# Side-chain mutations in a nanobody modelled against a fungal AA1-like protein

A tryptophan on a β-strand was the most distinctive residue of the site examined on the target, an AA1-like domain-containing protein from Pleosporales. The site also included a strand aspartate and a loop rich in prolines and aromatic residues. The binder was a nanobody, numbered here sequentially along its chain. All structures and binding effects were computed; none was measured in a laboratory.

Target: MLSPILPLLLSTLPLLTTATPLLTRQSDTPSLTITNFIAFHADPYIEGAQSNLSFHVSDTRPGALGIEVDCAVPPTYFNLYAISALFDNCGDMARDVWYRYSETGLTVRRGWWVNETAYVRGTATQSLAGINPTTLADGKLWRKEEAWAFPMTVRASNPP

Starting nanobody: QVQLQESGGGLVQPGGSLRLSCAASGSITGILSMGWYRQTPGNQRELVATILDDGRTYYADSLKGRFTISRENAENTVYLQMNSLKPEDTAIYYCKYAVRIDEENKVTYWGQGTQVTVSS

In silico complex, binder last:
């Protein structure tokens, strides 16, 4: 009774080869966390109104995999989509954290070593559709202070 | 790896002038823009002026023609001529370069800042 059930349950988990446990893949999927996200799109018809973008990026994996960095577009008269169309670095280039911002949303990219010889980069995009904007006198504000998960699609890459 | 260094800040009386410089360490190609920002304690950085690679310039409305941005093409050095300085111009001034490094990527570089203080 109690003893035979426990060994059988443990022995059967590795035998499901045709359906790799989603739990294993889900628990290994790297994710970045964005906090304090602000995107302000100035009304172009209001004199002196300036747009800006800022957010904090964290990766809470242990050791050298962990990172904390701020990304920003400082106040500008330019359209945020136009000037954020290229990936831009967050912090210094050695950290290999980059972002792009477009009508499809925020894209973040980060690279890391998986061992002494293999380098990968993860990329993730989140739409702003889940954020209700605030209409102000001089533009629209998208704000998300709480944690915002960016699960990454990972590919092999050359190191920086 | 590019490092930017501002110079030319200091203490000046109201109505005075200063010229800020920003020089880059090393050789730079692919500059999209160079500019100046300023910051006072407790506030975010404020645009002062930007110059694009094609020579177009943009200024914050609050400057009302008192400041002029320019660049030295051979040295990739950017300047800010500040005239008719007022106490409200007191701030740390930062230079910024935006540099295209390939088809998909650019890098934004910031200087360390130089203090400008306008008081009698």
């Amino acid at each position: 009774m109690l003893s035979p059930i426990l060994p059988l349950l443990l022995s059967t988990l590795p035998l499901l080869t045709t359906a790799t446990p989603l739990l294993t893949r889900q628990s290994d999927t790297p994710s970045l966390t964005i906090t304090n996200f602000i995107a302000f799109h100035a009304d172009p018809y209001i004199e002196g109104a300036q747009s800006n973008l800022s957010f904090h990026v964290s990766d809470t994996r242990p050791g050298a995999l962990g990172i904390e960095v701020d990304c920003a577009v400082p106040p500008t008269y330019f359209n945020l989509y136009a000037i954020s169309a290229l990936f831009d670095n967050c912090g210094d280039m050695a950290r290999d954290v980059w972002y792009r911002y477009s009508e499809t949303g925020l894209t973040v990219r980060r690279g890391w070593w998986v061992n002494e010889t293999a380098y990968v980069r993860g990329t993730a995009t989140q739409s702003l559709a889940g954020i209700n904007p605030t209409t102000l006198a001089d533009g629209k504000l998208w704000r998300k202070e709480e944690a915002w998960a960016f699960p990454m699609t990972v590919r092999a890459s050359n190191p920086p | 790896q590019v490092q930017l260094q501002e110079s030319g800040g200091g203490l000046v009386q109201p109505g005075g002038s200063l010229r800020l410089s920003c020089a880059a360490s090393g050789s730079i190609t692919g500059i999209l823009s160079m500019g100046w920002y300023r910051q006072t304690p407790g506030n975010q950085r404020e645009l002062v002026a930007t110059i694009l690679d094609d020579g177009r310039t943009y200024y914050a409305d609050s400057l009302k023609g008192r400041f002029t941005i320019s660049r030295e093409n051979a040295e990739n050095t950017v300047y800010l001529q500040m005239n008719s300085l007022k106490p409200e111009d007191t701030a740390i001034y930062y230079c910024k370069y935006a540099v295209r490094i390939d088809e998909e990527n650019k890098v934004t570089y910031w200087g360390q800042g130089t203090q400008v203080t306008v008081s009698s």

In the starting model, the binder's CDR3 loop ran alongside target residues Leu86 to Asn89 and reached Met93, Trp98 and Arg109. Its framework and CDR2 met the target loop from Pro74 to Phe78. Each candidate was made from, and compared with, the best design so far, termed the reference.

1. Binding with Arg100 to Lys, in the binder's CDR3, was predicted to hold about level. Both side chains packed against target Leu86. Each carries a positive charge on a long aliphatic stem, which probably made them interchangeable beside a leucine. The starting design remained the reference.

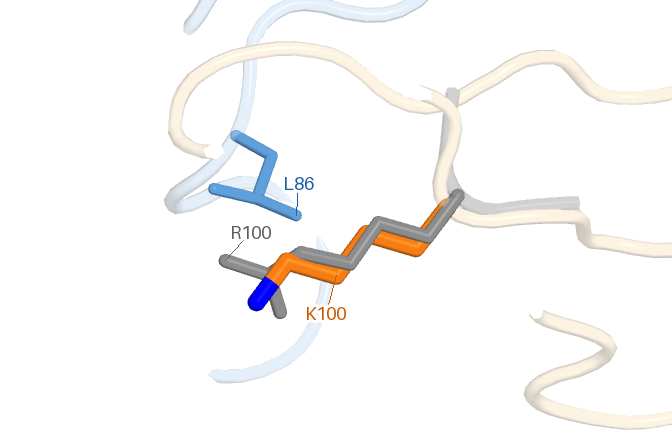
Arg100 to Lys beside target Leu86, with the old side chain in gray, the new one in orange and target residues in blue. Each close-up shows one of several predicted models, with close polar atoms joined by dashes; a bond that most other predictions lack is treated as absent in the text.

2. Within the binder, the CDR2 mutation Leu52 to Tyr left predicted affinity essentially unaltered. The leucine had only grazed target Phe78, whereas the tyrosine packed against it. This added aromatic contact brought no evident benefit, and the mutation was not kept.

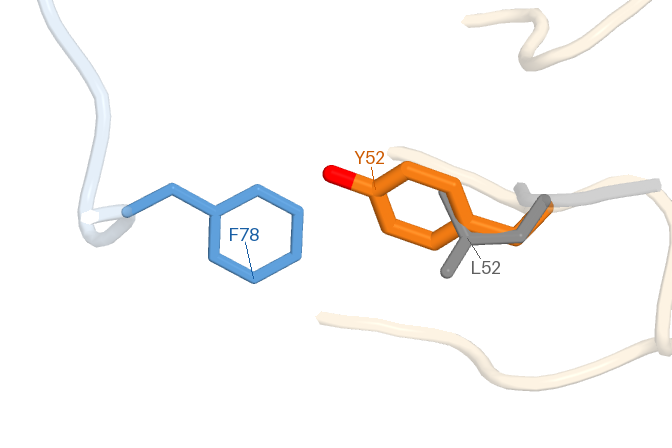
Leu52 to Tyr, shown with target Phe78.

3. With Ile101 to Val and Asn105 to Gly in place in CDR3, the binder was predicted to fall far short of the reference. Ile101 had lightly touched target Met93 and Trp98, and Asn105 had hydrogen-bonded to target Arg109. The candidate could not be placed reliably on the target. Glycine removes that hydrogen-bonding group and may loosen the loop, but the two mutations were not tested separately.

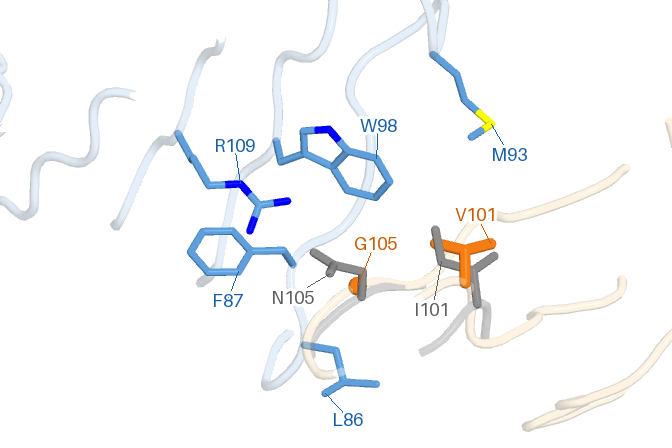
Ile101 to Val and Asn105 to Gly, with target Leu86, Phe87, Met93, Trp98 and Arg109.

4. Binding with Thr108 to Tyr, also in CDR3, worsened sharply in the prediction. The threonine had hydrogen-bonded through its backbone to target Asp88 and Asn89, and through its side chain to Asp88. No dependable binding mode emerged for the tyrosine. Its hydroxyl lies much farther from the backbone, so it probably could not take over the short-range bond.

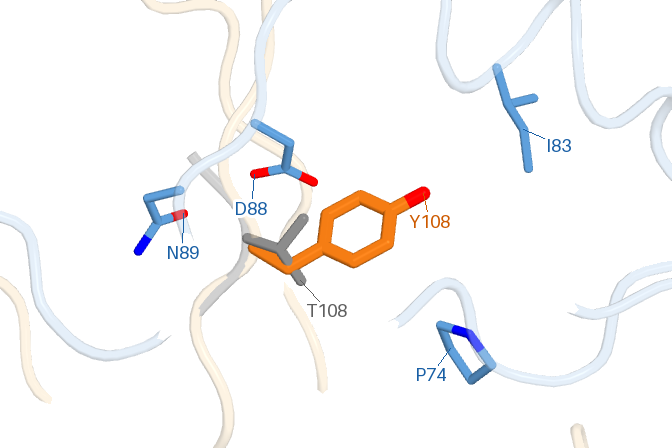
Thr108 to Tyr laid onto the reference pose, with target Pro74, Ile83, Asp88 and Asn89.

5. The CDR3 mutation Lys106 to Met greatly decreased the binder's computed affinity. The lysine had formed a salt bridge with target Asp88, hydrogen-bonded to the backbone of Ile83, packed against Leu86 and Asp88, and paired backbone to backbone with Phe87. The position of the methionine candidate on the target was uncertain. Methionine is similarly long but lacks the charged amine, which suggested that packing alone was insufficient here.

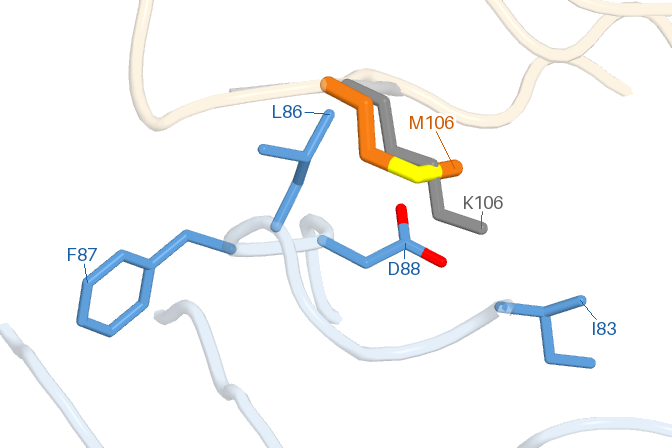
Lys106 to Met, with target Ile83, Leu86, Phe87 and Asp88.

6. With Thr108 to Ala in place, the binder underperformed the reference by a wide predicted margin. As with tyrosine, no reliable complex was obtained. Because alanine is small, crowding could not explain both results. Loss of the threonine's side-chain bond to target Asp88 was a more plausible common cause.

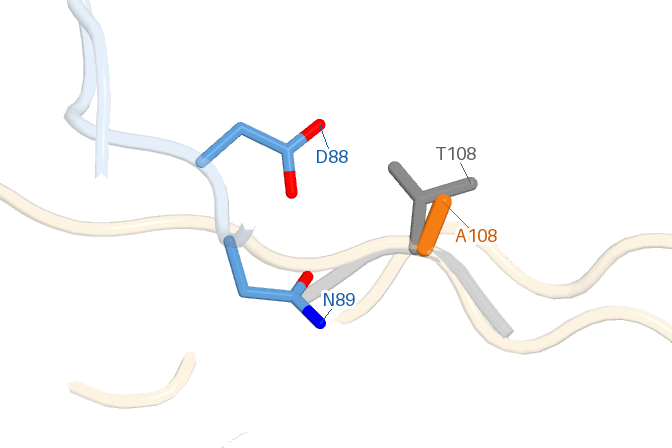
Thr108 to Ala laid onto the reference pose, with target Asp88 and Asn89.

7. Binding with Arg100 to Tyr and Tyr109 to Ala, both in CDR3, was expected to worsen greatly. Tyr100 still packed against target Leu86, while Ala109 gave up a marginal contact with target Met93. Packing on target Trp98 passed from binder Val107 to Ile101. The loop may have shifted, although neither mutation could be held responsible individually.

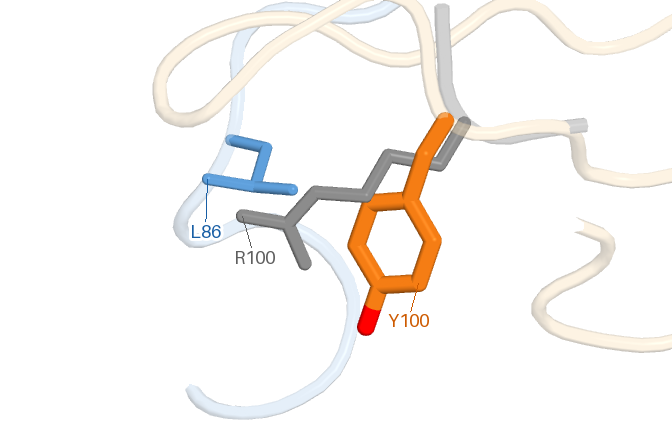
Arg100 to Tyr, shown with target Leu86.

8. Within the binder, Lys106 to Arg decreased predicted affinity, though less severely than methionine had. Arginine reproduced the lysine's contacts with target Ile83, Leu86, Phe87 and Asp88, including the salt bridge, and binder Asn105 gained packing on target Trp98. The contacts therefore did not explain the decline. The broad guanidinium group may have fitted less well than a compact amine.

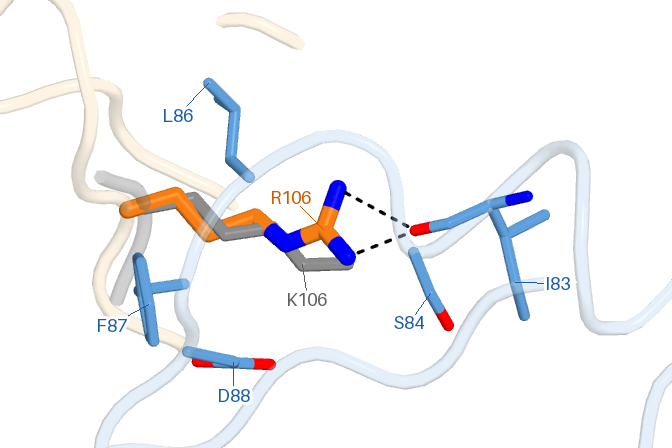
Lys106 to Arg, with target Ile83, Ser84, Leu86, Phe87 and Asp88.

9. With Arg100 to His and Glu103 to Arg in place in CDR3, the binder was computed to perform far below the reference. His100 kept the packing on target Leu86, and residue 103 brushed the same leucine before and after. Framework Gln44 lost contact with target Pro75. These small differences did not account for so large an effect, and the starting design again remained the reference.

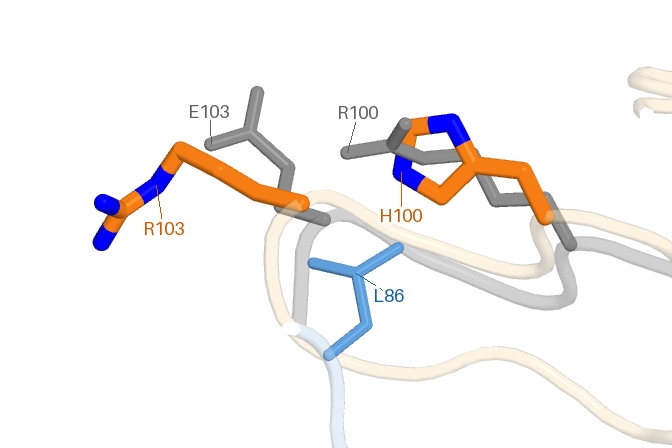
Arg100 to His and Glu103 to Arg, beside target Leu86.

10. Binding with Tyr58 to Met in CDR2 and Thr108 to Val in CDR3 worsened greatly in the model. Met58 retained the tyrosine's packing on target Phe78 and added Tyr77. Val108 lost the threonine's hydrogen bonds to target Asp88 and Asn89 and made only faint contact with Asp88. That loss agreed with the earlier results at position 108, but a contribution from the methionine could not be excluded.

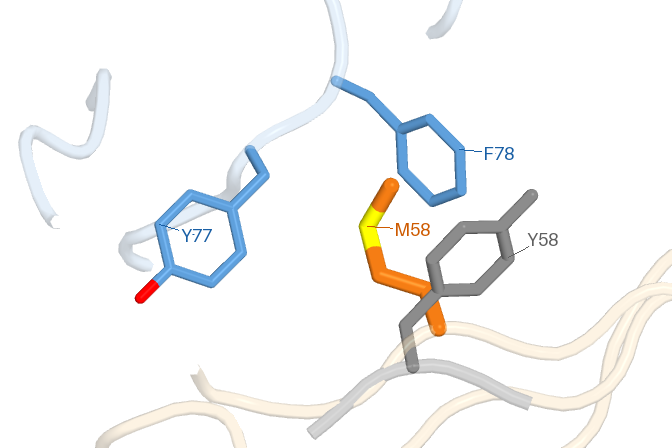
Tyr58 to Met, with target Tyr77 and Phe78.

11. The CDR2 mutation Thr50 to Gln increased the binder's predicted affinity. The threonine had made no consistent contact with the target. Glutamine hydrogen-bonded to target Thr76 and the backbone of Tyr77, and packed against Thr76 and Phe78. Binder Leu52 also settled against Phe78 and the backbone of binder Tyr59 bonded to Tyr77, while Gln44 left Pro75. The longer side chain apparently brought its amide within reach of the loop's polar groups. This candidate became the reference.

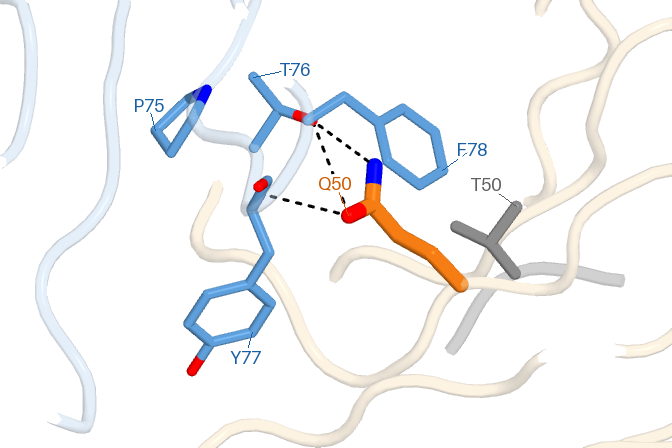
Thr50 to Gln, with target Pro75, Thr76, Tyr77 and Phe78.

12. With Tyr58 to Asp in place, the binder was predicted to underperform the new reference substantially. In that reference, Tyr58 packed against both target Tyr77 and Phe78, but aspartate retained only Phe78. The backbone bond from binder Tyr59 to Tyr77 was lost, although Gln44 returned to Pro75. A short carboxylate was probably a poor partner for these aromatic rings. The mutation was discarded.

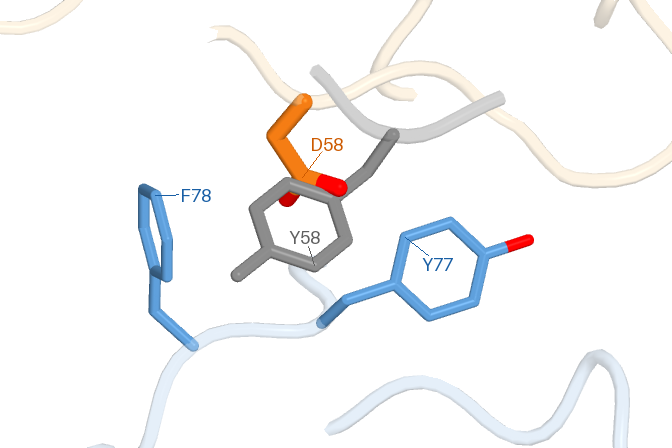
Tyr58 to Asp, with target Tyr77 and Phe78.

13. Binding with Val107 to Arg, in CDR3, was predicted to improve. Both residues packed against target Met93 and Trp98. Binder Ile101 gained packing on Trp98, and Arg100 lost its packing on target Leu86. Arginine can lay its aliphatic stem and flat cationic end over a tryptophan ring, which might explain the gain, though that geometry was not established. This candidate, carrying Gln50 and Arg107, became the reference.

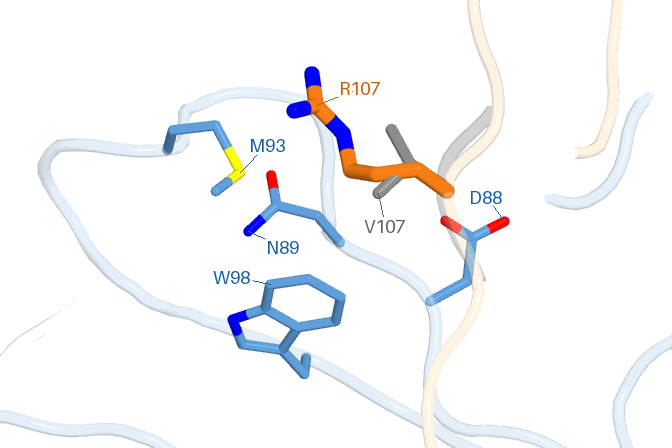
Val107 to Arg, with target Asp88, Asn89, Met93 and Trp98.

14. Within this binder, Thr108 to Val alone decreased computed affinity. The threonine's backbone and side-chain hydrogen bonds to target Asp88 gave way to a glancing contact, while binder Arg100 regained target Leu86. Valine has nearly the shape of threonine, with a methyl in place of the hydroxyl. The comparison therefore pointed to the hydroxyl as the important feature, and Thr108 was retained.

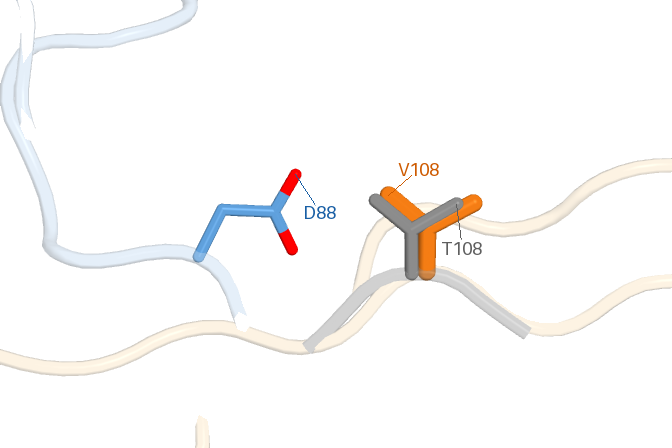
Thr108 to Val, shown with target Asp88.

15. With Ile101 to Phe in place, the binder fell well below the reference in predicted binding. The isoleucine had packed against target Trp98, whereas the phenylalanine lay against Met93. Across the interface, binder Tyr37 lost its hydrogen bond to the backbone of target Pro75, and binder Leu47 and Gln50 stopped packing on Thr76. The bulkier ring may have displaced the nanobody enough to disturb these distant contacts.

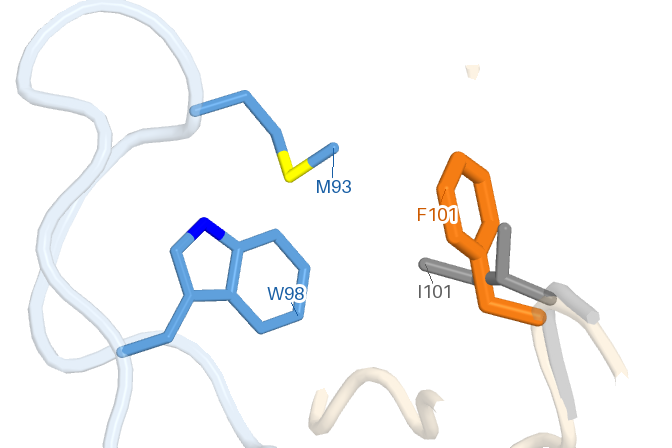
Ile101 to Phe, with target Met93 and Trp98.

16. Binding with Leu32 to Val in CDR1 and Lys96 to Tyr in CDR3 was expected to worsen considerably. Val32 lost a slight contact with target Leu86, and Tyr96 exchanged the lysine's packing on target Pro74 for a weak approach to Phe78. Binder Gln50 lost its packing on Thr76 and its bond to the Tyr77 backbone, and Ile101 left Trp98. A backbone bond from binder Asp61 to Tyr77 and packing of Arg100 on Leu86 evidently did not compensate. The separate effects of the mutations were unresolved.

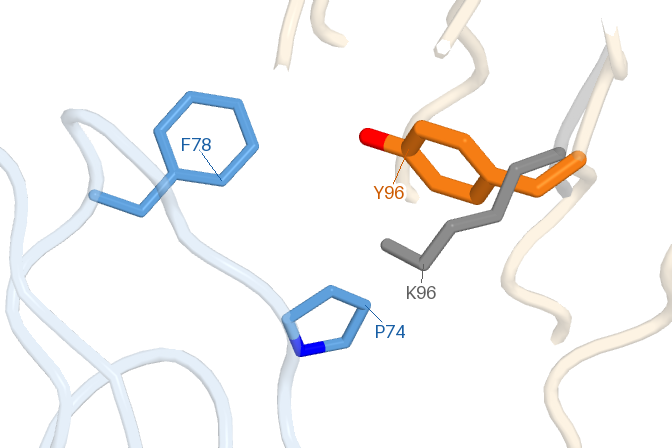
Lys96 to Tyr, with target Pro74 and Phe78.

17. Together, the CDR2 mutations Tyr58 to Lys and Tyr59 to Glu increased the binder's predicted affinity. Lys58 kept the packing on target Tyr77 but gave up Phe78, and residue 59 remained at the margin of Tyr77. New packing formed between binder Tyr37 and target Pro75, Leu52 and Tyr77, and Asp53 and Phe78. The gain may have reflected this closer seating on the loop, but it could not be assigned to either mutation. Both were carried forward.

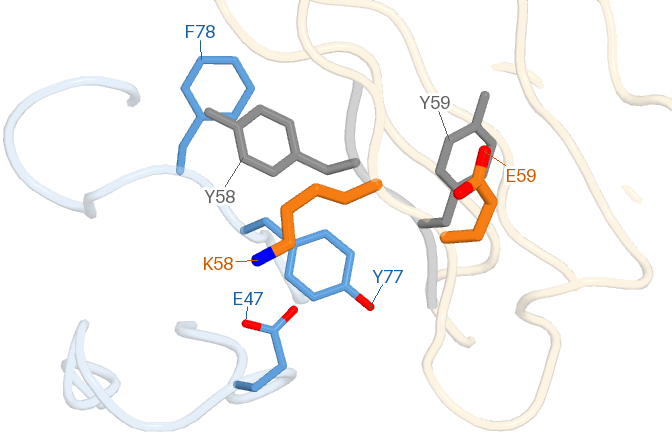
Tyr58 to Lys and Tyr59 to Glu, with target Glu47, Tyr77 and Phe78.

Candidate 17 was the best design overall, combining Thr50 to Gln, Tyr58 to Lys, Tyr59 to Glu and Val107 to Arg. It was predicted to bind far better than the starting nanobody, and its interface was modelled with confidence.

Final nanobody: QVQLQESGGGLVQPGGSLRLSCAASGSITGILSMGWYRQTPGNQRELVAQILDDGRTKEADSLKGRFTISRENAENTVYLQMNSLKPEDTAIYYCKYAVRIDEENKRTYWGQGTQVTVSS

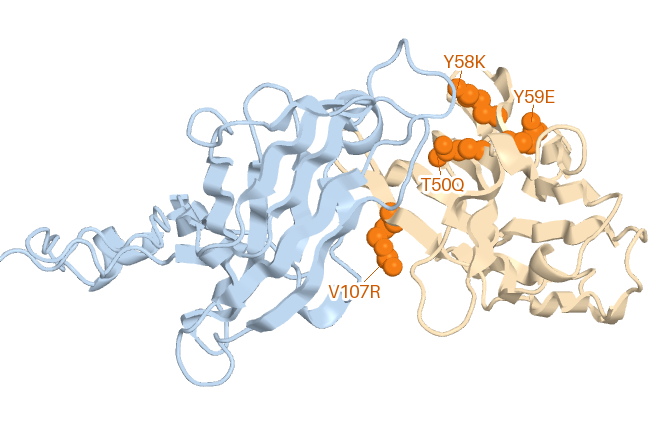
The whole final complex, with the target in pale blue, the binder in pale orange and the side chains that differ from the start as orange spheres.

Around target Ile83 to Asp88, the predictions favored a CDR3 that paired with the backbone of Phe87 through binder Glu104 and Lys106 and offered precisely sized polar side chains. Position 108 called for threonine, with its hydroxyl bonded to Asp88. Position 106 preferred lysine, which bonded to the Ile83 backbone, although its salt bridge was absent from the final model. Against target Met93 and Trp98, the favored residues were a long, cationic arginine at 107 and an aliphatic isoleucine at 101, while binder Asn105 kept its bond to target Arg109.

At the target loop from Pro74 to Phe78, the predictions favored glutamine at binder position 50, long enough to hydrogen-bond to Thr76 and Tyr77. Binder Tyr37, Leu47, Leu52, Lys96 and Trp110 supplied packing around it. Position 58 suited a side chain able to lie against Tyr77, either tyrosine or lysine accompanied by Glu59. The changes to avoid, according to the predictions, were replacing Thr108 or Lys106, even with a close analogue, and introducing phenylalanine at 101 or aspartate at 58.